The target is small ribosomal subunit protein uS8 from the Microgenomates group.

Target sequence: MIHQASDLPIRLKNGYLAKKPMIVVAHSKGTVSILELLKENRYISEFEIVEENNKKAITVTLLYTDKKPAITNVKIISKPGRRIYNPVKKLQPVLGGMGMALISTPQGIVTDTKAREVGIGGEVLFYIW

Starting binder sequence: DEEYGADDYDEEEIAVMAQAFVRRRRRRRGESEEDEADDEEIARHAATVRAAVAAGAPPEEIRRSPEFRAMMRLGLRRAQRRERRRARQ

The two are predicted to dock like this:
Amino acid sequence: MIHQASDLPIRLKNGYLAKKPMIVVAHSKGTVSILELLKENRYISEFEIVEENNKKAITVTLLYTDKKPAITNVKIISKPGRRIYNPVKKLQPVLGGMGMALISTPQGIVTDTKAREVGIGGEVLFYIW
Amino acid sequence: DEEYGADDYDEEEIAVMAQAFVRRRRRRRGESEEDEADDEEIARHAATVRAAVAAGAPPEEIRRSPEFRAMMRLGLRRAQRRERRRARQ
């Protein structure tokens, strides 16, 4: 995750705090995988990959319901100098189950819910709620 | 104008957002006539924003412009209408 995934949650948090309708993030396969999960779980409205001058970027449309942001906060867990790997049984519920964790596994990036369903652990990237 | 945060977008973000809005018109399969009309109006404003970026206008001037504000406001309105439609399905 050479830092692209850690930038995404921070940009999401800052975008929602600033009440932006949209943010822009750098393109990567990992970022796209994370954004797909966030869209499925209604933490964002949609995203679109945009190419300009042979460089890809992603616009992310933020989701507000009754003016409330879909993401209240994030907590970065794995960092470049310290990767945090947890077996499934060590995964903590986020806000009593009201949020989710993004986990990088050999089978791809999944949510904590999916990780529990299949019984696979991995590198915990960040929590979001 | 103040219902969304548009006062701190940097030059890179402005350029990418404007390109996305212009391209959205060209890629379109209209979900509704309202979406198509909004996308067309948004694209007109986005083209002006792109020209300002290419001309080197400072980001703070672009952010204050009527075209940038219209682009962002209409884009948000279109997105909210689309979300309400999805919620009813």
């Amino acid at each position: 995750m050479i830092h692209q995934a850690s930038d995404l949650p921070i940009r999401l948090k800052n975008g929602y705090l600033a009440k932006k309708p949209m943010i822009v993030v750098a393109h990567s396969k990992g970022t796209v995988s994370i954004l797909e999960l966030l869209k499925e779980n209604r933490y964002i409205s949609e995203f679109e990959i945009v190419e300009e001058n042979n460089k890809k970027a992603i616009t992310v449309t933020l989701l507000y319901t009754d003016k409330k942001p879909a993401i209240t906060n994030v907590k970065i867990i794995s960092k470049p100098g310290r990767r945090i790997y947890n077996p499934v049984k060590k995964l903590q519920p986020v806000l009593g189950g009201m949020g989710m964790a993004l986990i990088s596994t050999p089978q791809g990036i999944v949510t904590d819910t999916k990780a529990r369903e299949v019984g696979i652990g991995g590198e915990v990237l960040f929590y979001i709620w | 104008d103040e219902e969304y945060g548009a006062d701190d977008y940097d030059e890179e973000e402005i350029a990418v957002m404007a390109q996305a809005f212009v391209r959205r018109r060209r890629r379109r399969r209209g979900e509704s006539e309202e979406d198509e009309a909004d996308d067309e109006e948004i694209a007109r404003h986005a083209a002006t924003v792109r020209a300002a970026v290419a001309a080197g206008a400072p980001p703070e001037e672009i952010r204050r412009s009527p075209e940038f504000r219209a682009m962002m406001r209409l884009g948000l309105r279109r997105a909210q209408r689309r979300e309400r439609r999805r919620a009813r399905q």

All structures and binding effects here are computed predictions, not experimental measurements.

Is the binder mutant D8->N + A20->Y affinity-enhancing, affinity-reducing or affinity-neutral? D8, in a loop, forms a salt bridge with target K20, while A20, in helix 1, only grazes target E48, V50 and T59.

Prediction: Strongly affinity-reducing. N8 hydrogen-bonds to target K20, and Y20 lies against target M22, E48, V50 and T59. Binder R24 and R27 lose their salt bridges to target E48, perhaps displaced by the bulky ring.

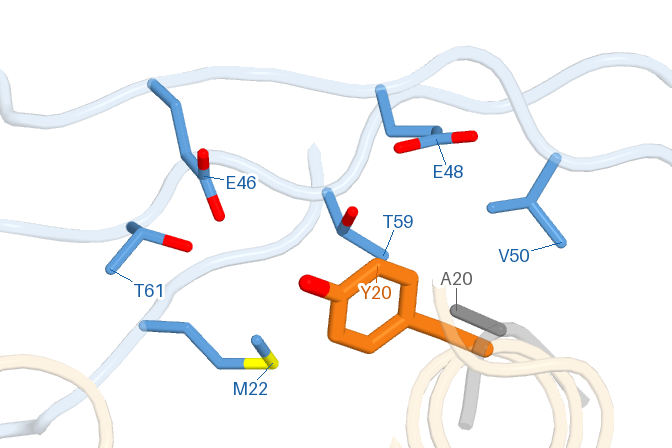
A20->Y near target M22, E48, V50 and T59, with the old side chain gray, the new one orange and target residues blue. In every panel, a dashed line is a polar contact in that particular model; a bond that most other predictions lack is treated as absent in the text.

How would Q19->H + A20->T change the interaction with the target? Q19 rests on target V50, next to the small A20 in helix 1.

Prediction: It likely wouldn't change it, so the starting design remains the running best. H19 hydrogen-bonds to target E52 and the E51 backbone, while T20 touches target E48 and hydrogen-bonds to T59. These bonds may merely repay the cost of shedding water.

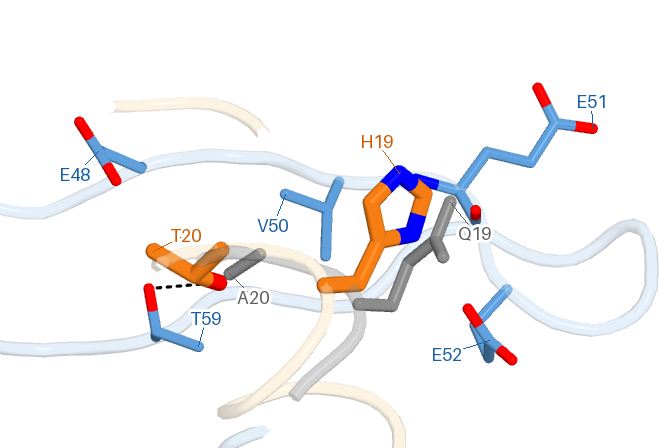
Q19->H + A20->T beside target E48, E51, E52 and T59.

How does D8->E + E13->M + Q19->H change affinity? D8 pairs with target K20, and helix 1 residues E13 and Q19 touch target V24 and V50, respectively.

Prediction: Probably lowers it sharply. No reliable bound arrangement emerges, so contacts cannot show which swap is responsible.

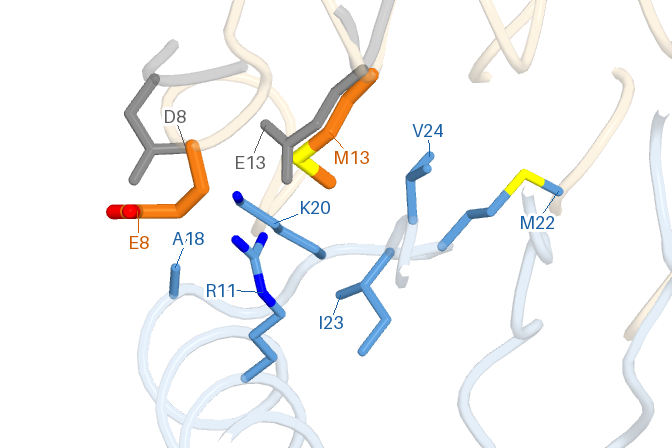
D8->E + E13->M overlaid on the running best's pose, near target R11, K20 and V24.

What does Y4->V + G5->E + V16->Y do to complex formation? In the binder's opening loop, Y4 touches target P21 and G5 shares a backbone hydrogen bond with target K19. In helix 1, V16 nestles among target V24, V50 and A57.

Prediction: Complex formation is heavily disfavoured, and the binder cannot be placed with confidence. Tyrosine may be too large for the valine's niche, though the loop swaps could also contribute.

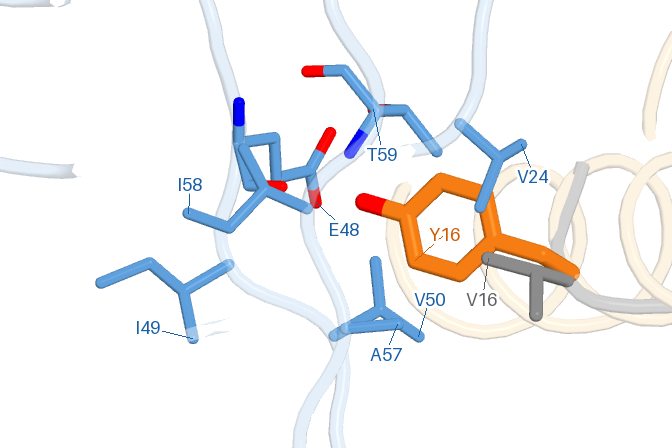
V16->Y overlaid on the running best's pose, among target V24, V50 and A57.

Would you class E13->R + M17->T as enhancing, reducing or neutral for affinity? Both helix 1 residues touch target V24, and M17 also meets target M22.

Prediction: Strongly affinity-reducing, with no dependable structure to inspect. Short, polar threonine may cover this hydrophobic patch poorly, but the charge reversal is also a suspect.

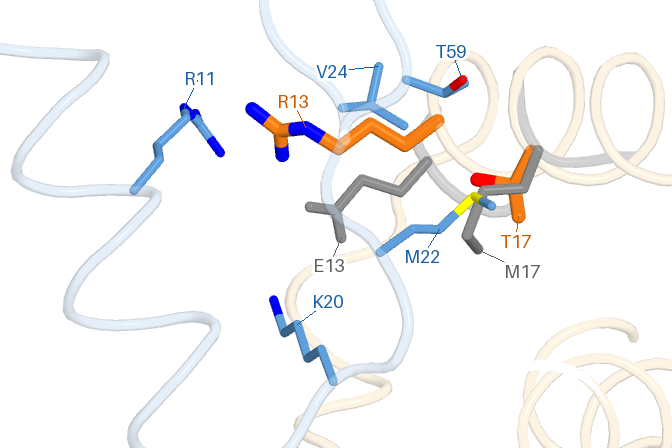
E13->R + M17->T with target R11, M22 and V24.

How would G5->N + D10->S + M72->L alter the interaction? G5 bonds to the backbone of target K19, loop residue D10 has no lasting partner, and M72 in helix 4 leans on target P21.

Prediction: It would strengthen it, and this mutant becomes the running best. N5 keeps the backbone bond, adds a hydrogen bond to the target A18 backbone and touches target K20. L72 still meets target P21, and S10 stays free. Binder Y4 gains target Y64, while binder E83 loses its hydrogen bond to target S45. A better-anchored loop is plausible, although no swap is isolated.

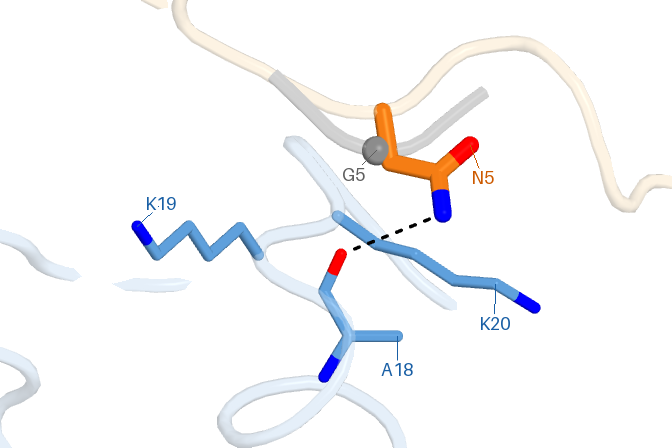
G5->N alongside target A18, K19 and K20.

How does M17->L + A87->R affect affinity? M17 covers target M22 and V24, while A87 in helix 4 makes no consistent contact.

Prediction: Probably raises it, and both swaps are carried forward. L17 additionally reaches target T59. R87 hydrogen-bonds to target T65 and lies against target R42 despite their like charges, and binder A79 now meets target T61. Closer packing by either helix could explain the gain.

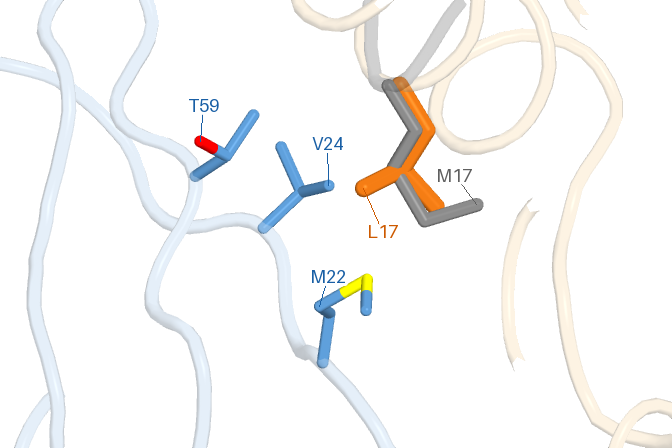
M17->L facing target M22, V24 and T59.

What outcome do you expect from D1->Q + Q80->M for complex formation? The terminal D1 brushes target K67, and Q80 in helix 4 hydrogen-bonds to the target Y64 backbone.

Prediction: Complex formation is essentially unaffected, so neither swap is kept. Q1 has no stable partner, and M80 rests against target Y64, apparently trading a hydrogen bond for packing of similar worth.

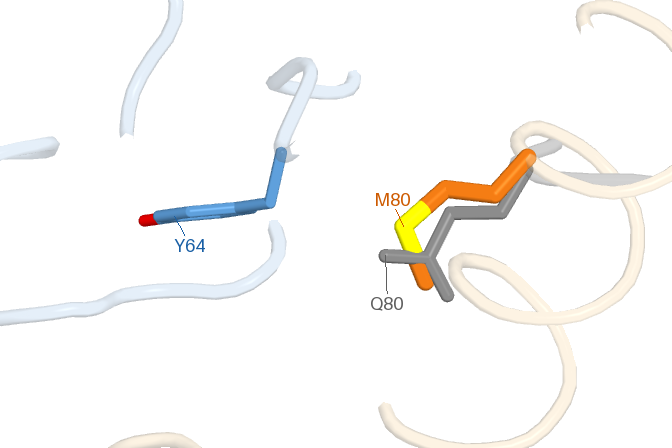
Q80->M next to target Y64.

Is Q19->R + R24->L affinity-enhancing, affinity-reducing or affinity-neutral? Q19 touches target V50, and loop residue R24 now forms salt bridges with target E46 and E48.

Prediction: Affinity-enhancing, giving a new running best. R19 lies along target V50 and E52, bonds to the E51 backbone and forms a salt bridge with E52. L24 has no steady contact, but binder R78 picks up target E46, which may offset the lost bridges. Either swap could be behind the gain.

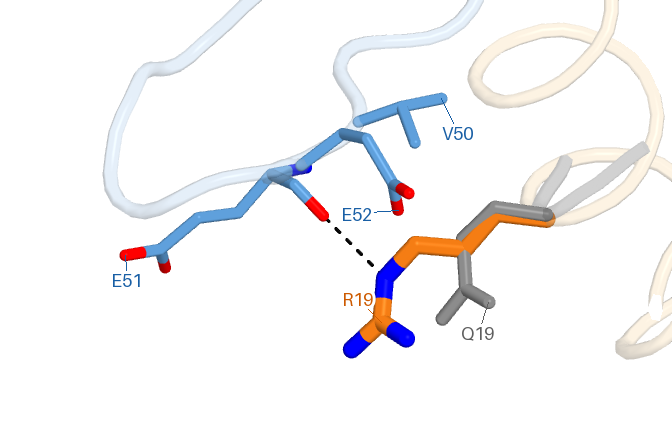
Q19->R with target V50, E51 and E52.

How would R19->V + Q80->M change the interaction? R19 engages target V50, E51 and E52, while Q80 now only skims target S45 and Y64.

Prediction: It likely wouldn't change it, and the running best stands. V19 retains just target V50, while M80 meets target L63 and Y64. The arginine's polar contacts therefore seem dispensable, unless the methionine compensates for them.

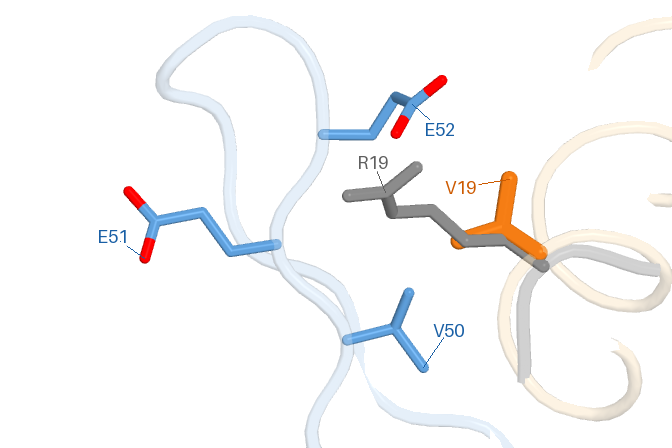
R19->V with target V50, E51 and E52.

How does L72->M + R87->E change affinity? In helix 4, L72 sits on target P21 and R87 is close to the similarly charged target R42.

Prediction: Probably lowers it greatly. E87 forms a salt bridge with target R42, M72 touches target P21 and M22, and binder E13 pairs with target R11. However, binder Y4 loses target Y64, and binder N5 loses its bonds to target A18 and K19. Loosening that loop may outweigh the new charge pairs.

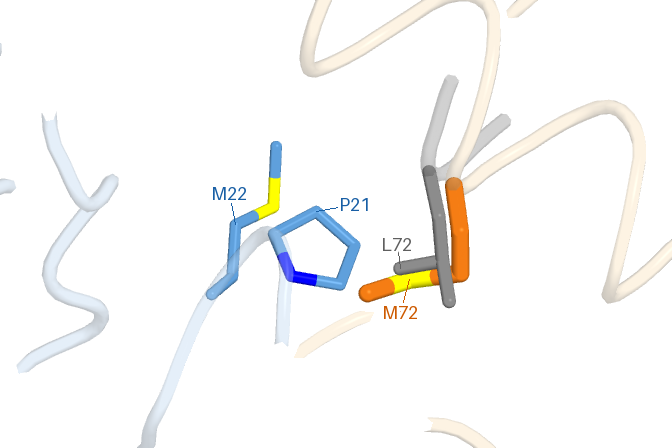
L72->M beside target P21 and M22.

What happens to complex formation with E13->A + E83->Q + R86->D? E13 touches target V24. In helix 4, E83 pairs with target R42 and touches L63, while R86 rests on target K39 and bonds to the S45 backbone.

Prediction: Complex formation is disfavoured. A13 and Q83 keep their packing, but the salt bridge to target R42 becomes a hydrogen bond, and D86 disengages. Binder D8 also loses its backbone bond to target K20. Weaker polar anchoring of helix 4 is a possible cause.

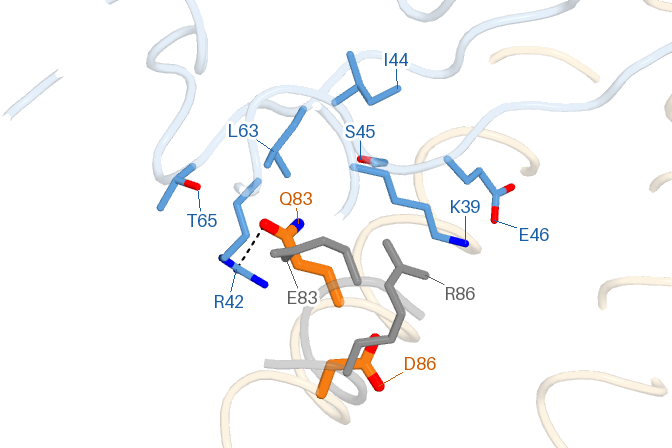
E83->Q + R86->D near target K39, R42, S45 and L63.

Does L17->E + L72->M count as enhancing, reducing or neutral for affinity? L17 lies over target M22, V24 and T59, and L72 contacts target P21.

Prediction: Strongly affinity-reducing, with no trustworthy placement of the binder. Burying a charge against a largely hydrophobic patch is probably costly, although the methionine may share the blame.

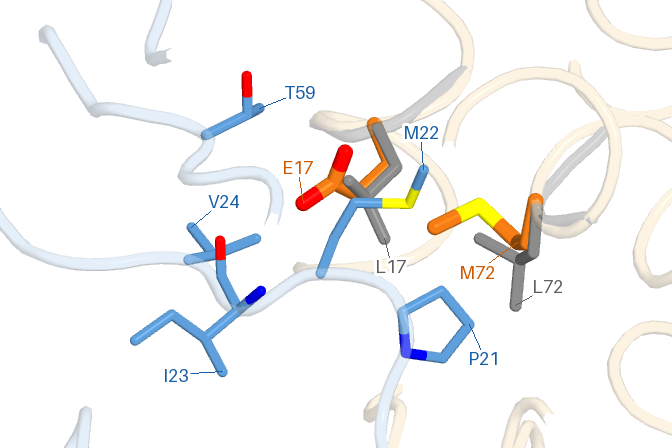
L17->E + L72->M overlaid on the running best's pose, near target P21, M22, V24 and T59.

How would E3->K + L72->E + L76->R affect the interaction? Loop residue E3 has no regular partner, both helix 4 leucines touch target P21, and L76 also reaches target Y64.

Prediction: It would weaken it severely. The bound geometry is uncertain, but charged side chains are presumably poor substitutes for leucine against proline and tyrosine rings.

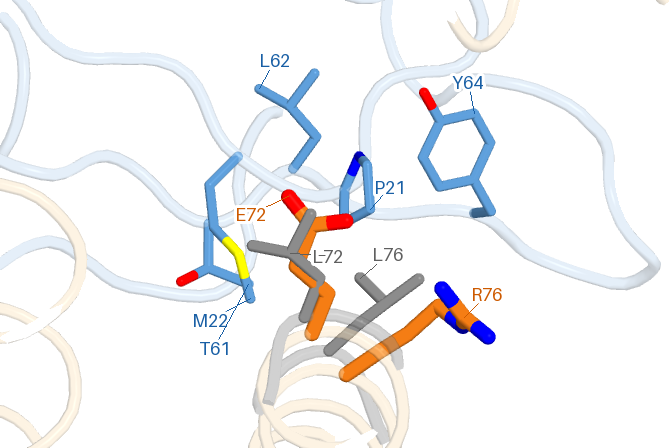
L72->E + L76->R overlaid on the running best's pose, beside target P21 and Y64.

How does N5->Y + E13->Q shift affinity? N5 bonds to the backbones of target A18 and K19 and touches K20, while E13 rests on target V24.

Prediction: Probably lowers it. Both new residues keep these contacts except the bond to target A18, which may need asparagine's compact amide. Binder L76 also loses target Y64, and binder D8 exchanges its backbone bond to target K20 for a salt bridge.

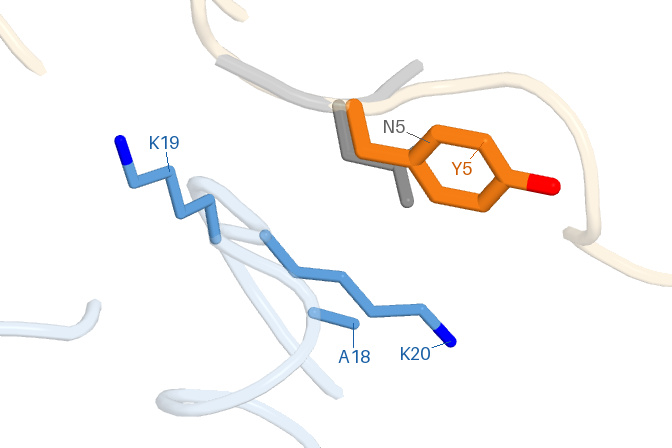
N5->Y alongside target A18, K19 and K20.

What does L17->M + F21->L + R87->A mean for complex formation? L17 spans target M22, V24 and T59, its helix 1 neighbour F21 touches target M22, and R87 lies against target R42.

Prediction: Complex formation is disfavoured. M17 misses target T59, L21 still meets target M22, and A87 scarcely reaches target R42. Binder A79 loses target E46 and T61, and binder R82 its bridge to E46. Undoing the earlier helpful pair of swaps could explain this, leaving the effect of L21 unclear.

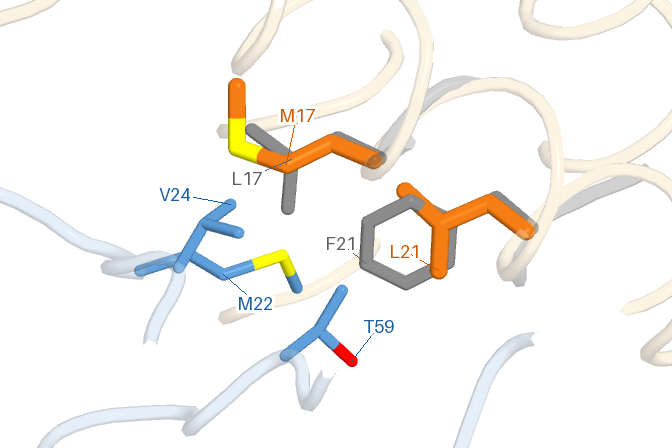
L17->M + F21->L facing target M22, V24 and T59.

The best design overall carries G5->N + D10->S + M17->L + Q19->R + R24->L + M72->L + A87->R. Its interface is confidently modelled, and it is predicted to bind far better than the start.

Final binder sequence: DEEYNADDYSEEEIAVLARAFVRLRRRRRGESEEDEADDEEIARHAATVRAAVAAGAPPEEIRRSPEFRAMLRLGLRRAQRRERRRRRQ

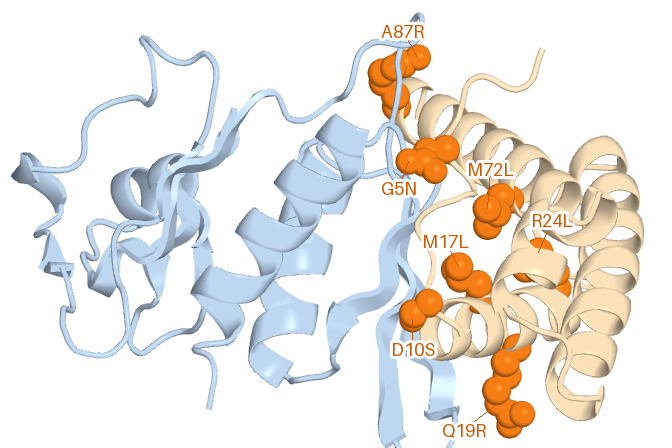
The whole final complex, with the target pale blue, the binder pale orange and side chains that differ from the start as orange spheres.

The predictions favour a hydrophobic centre with polar anchors around it, though every mutant combines swaps, so individual preferences are inferred. On the binder, that means compact V16 against target V24, V50 and A57, L17 and F21 over target M22, and L72 and L76 on target P21. At the edges, they favour binder N5 bonding to the target backbone at A18 and K19, binder E83 paired with target R42, and helix 4 arginines near target S45 and E46. Binder position 19 appears tolerant.

The predictions argue against bulky rings at binder positions 5, 16 and 20, polar or charged residues at 17, 72 and 76, and new salt bridges that come with a loosened opening loop. They also lean toward keeping binder E13, since every mutant replacing it fares worse, although its contacts do not explain why.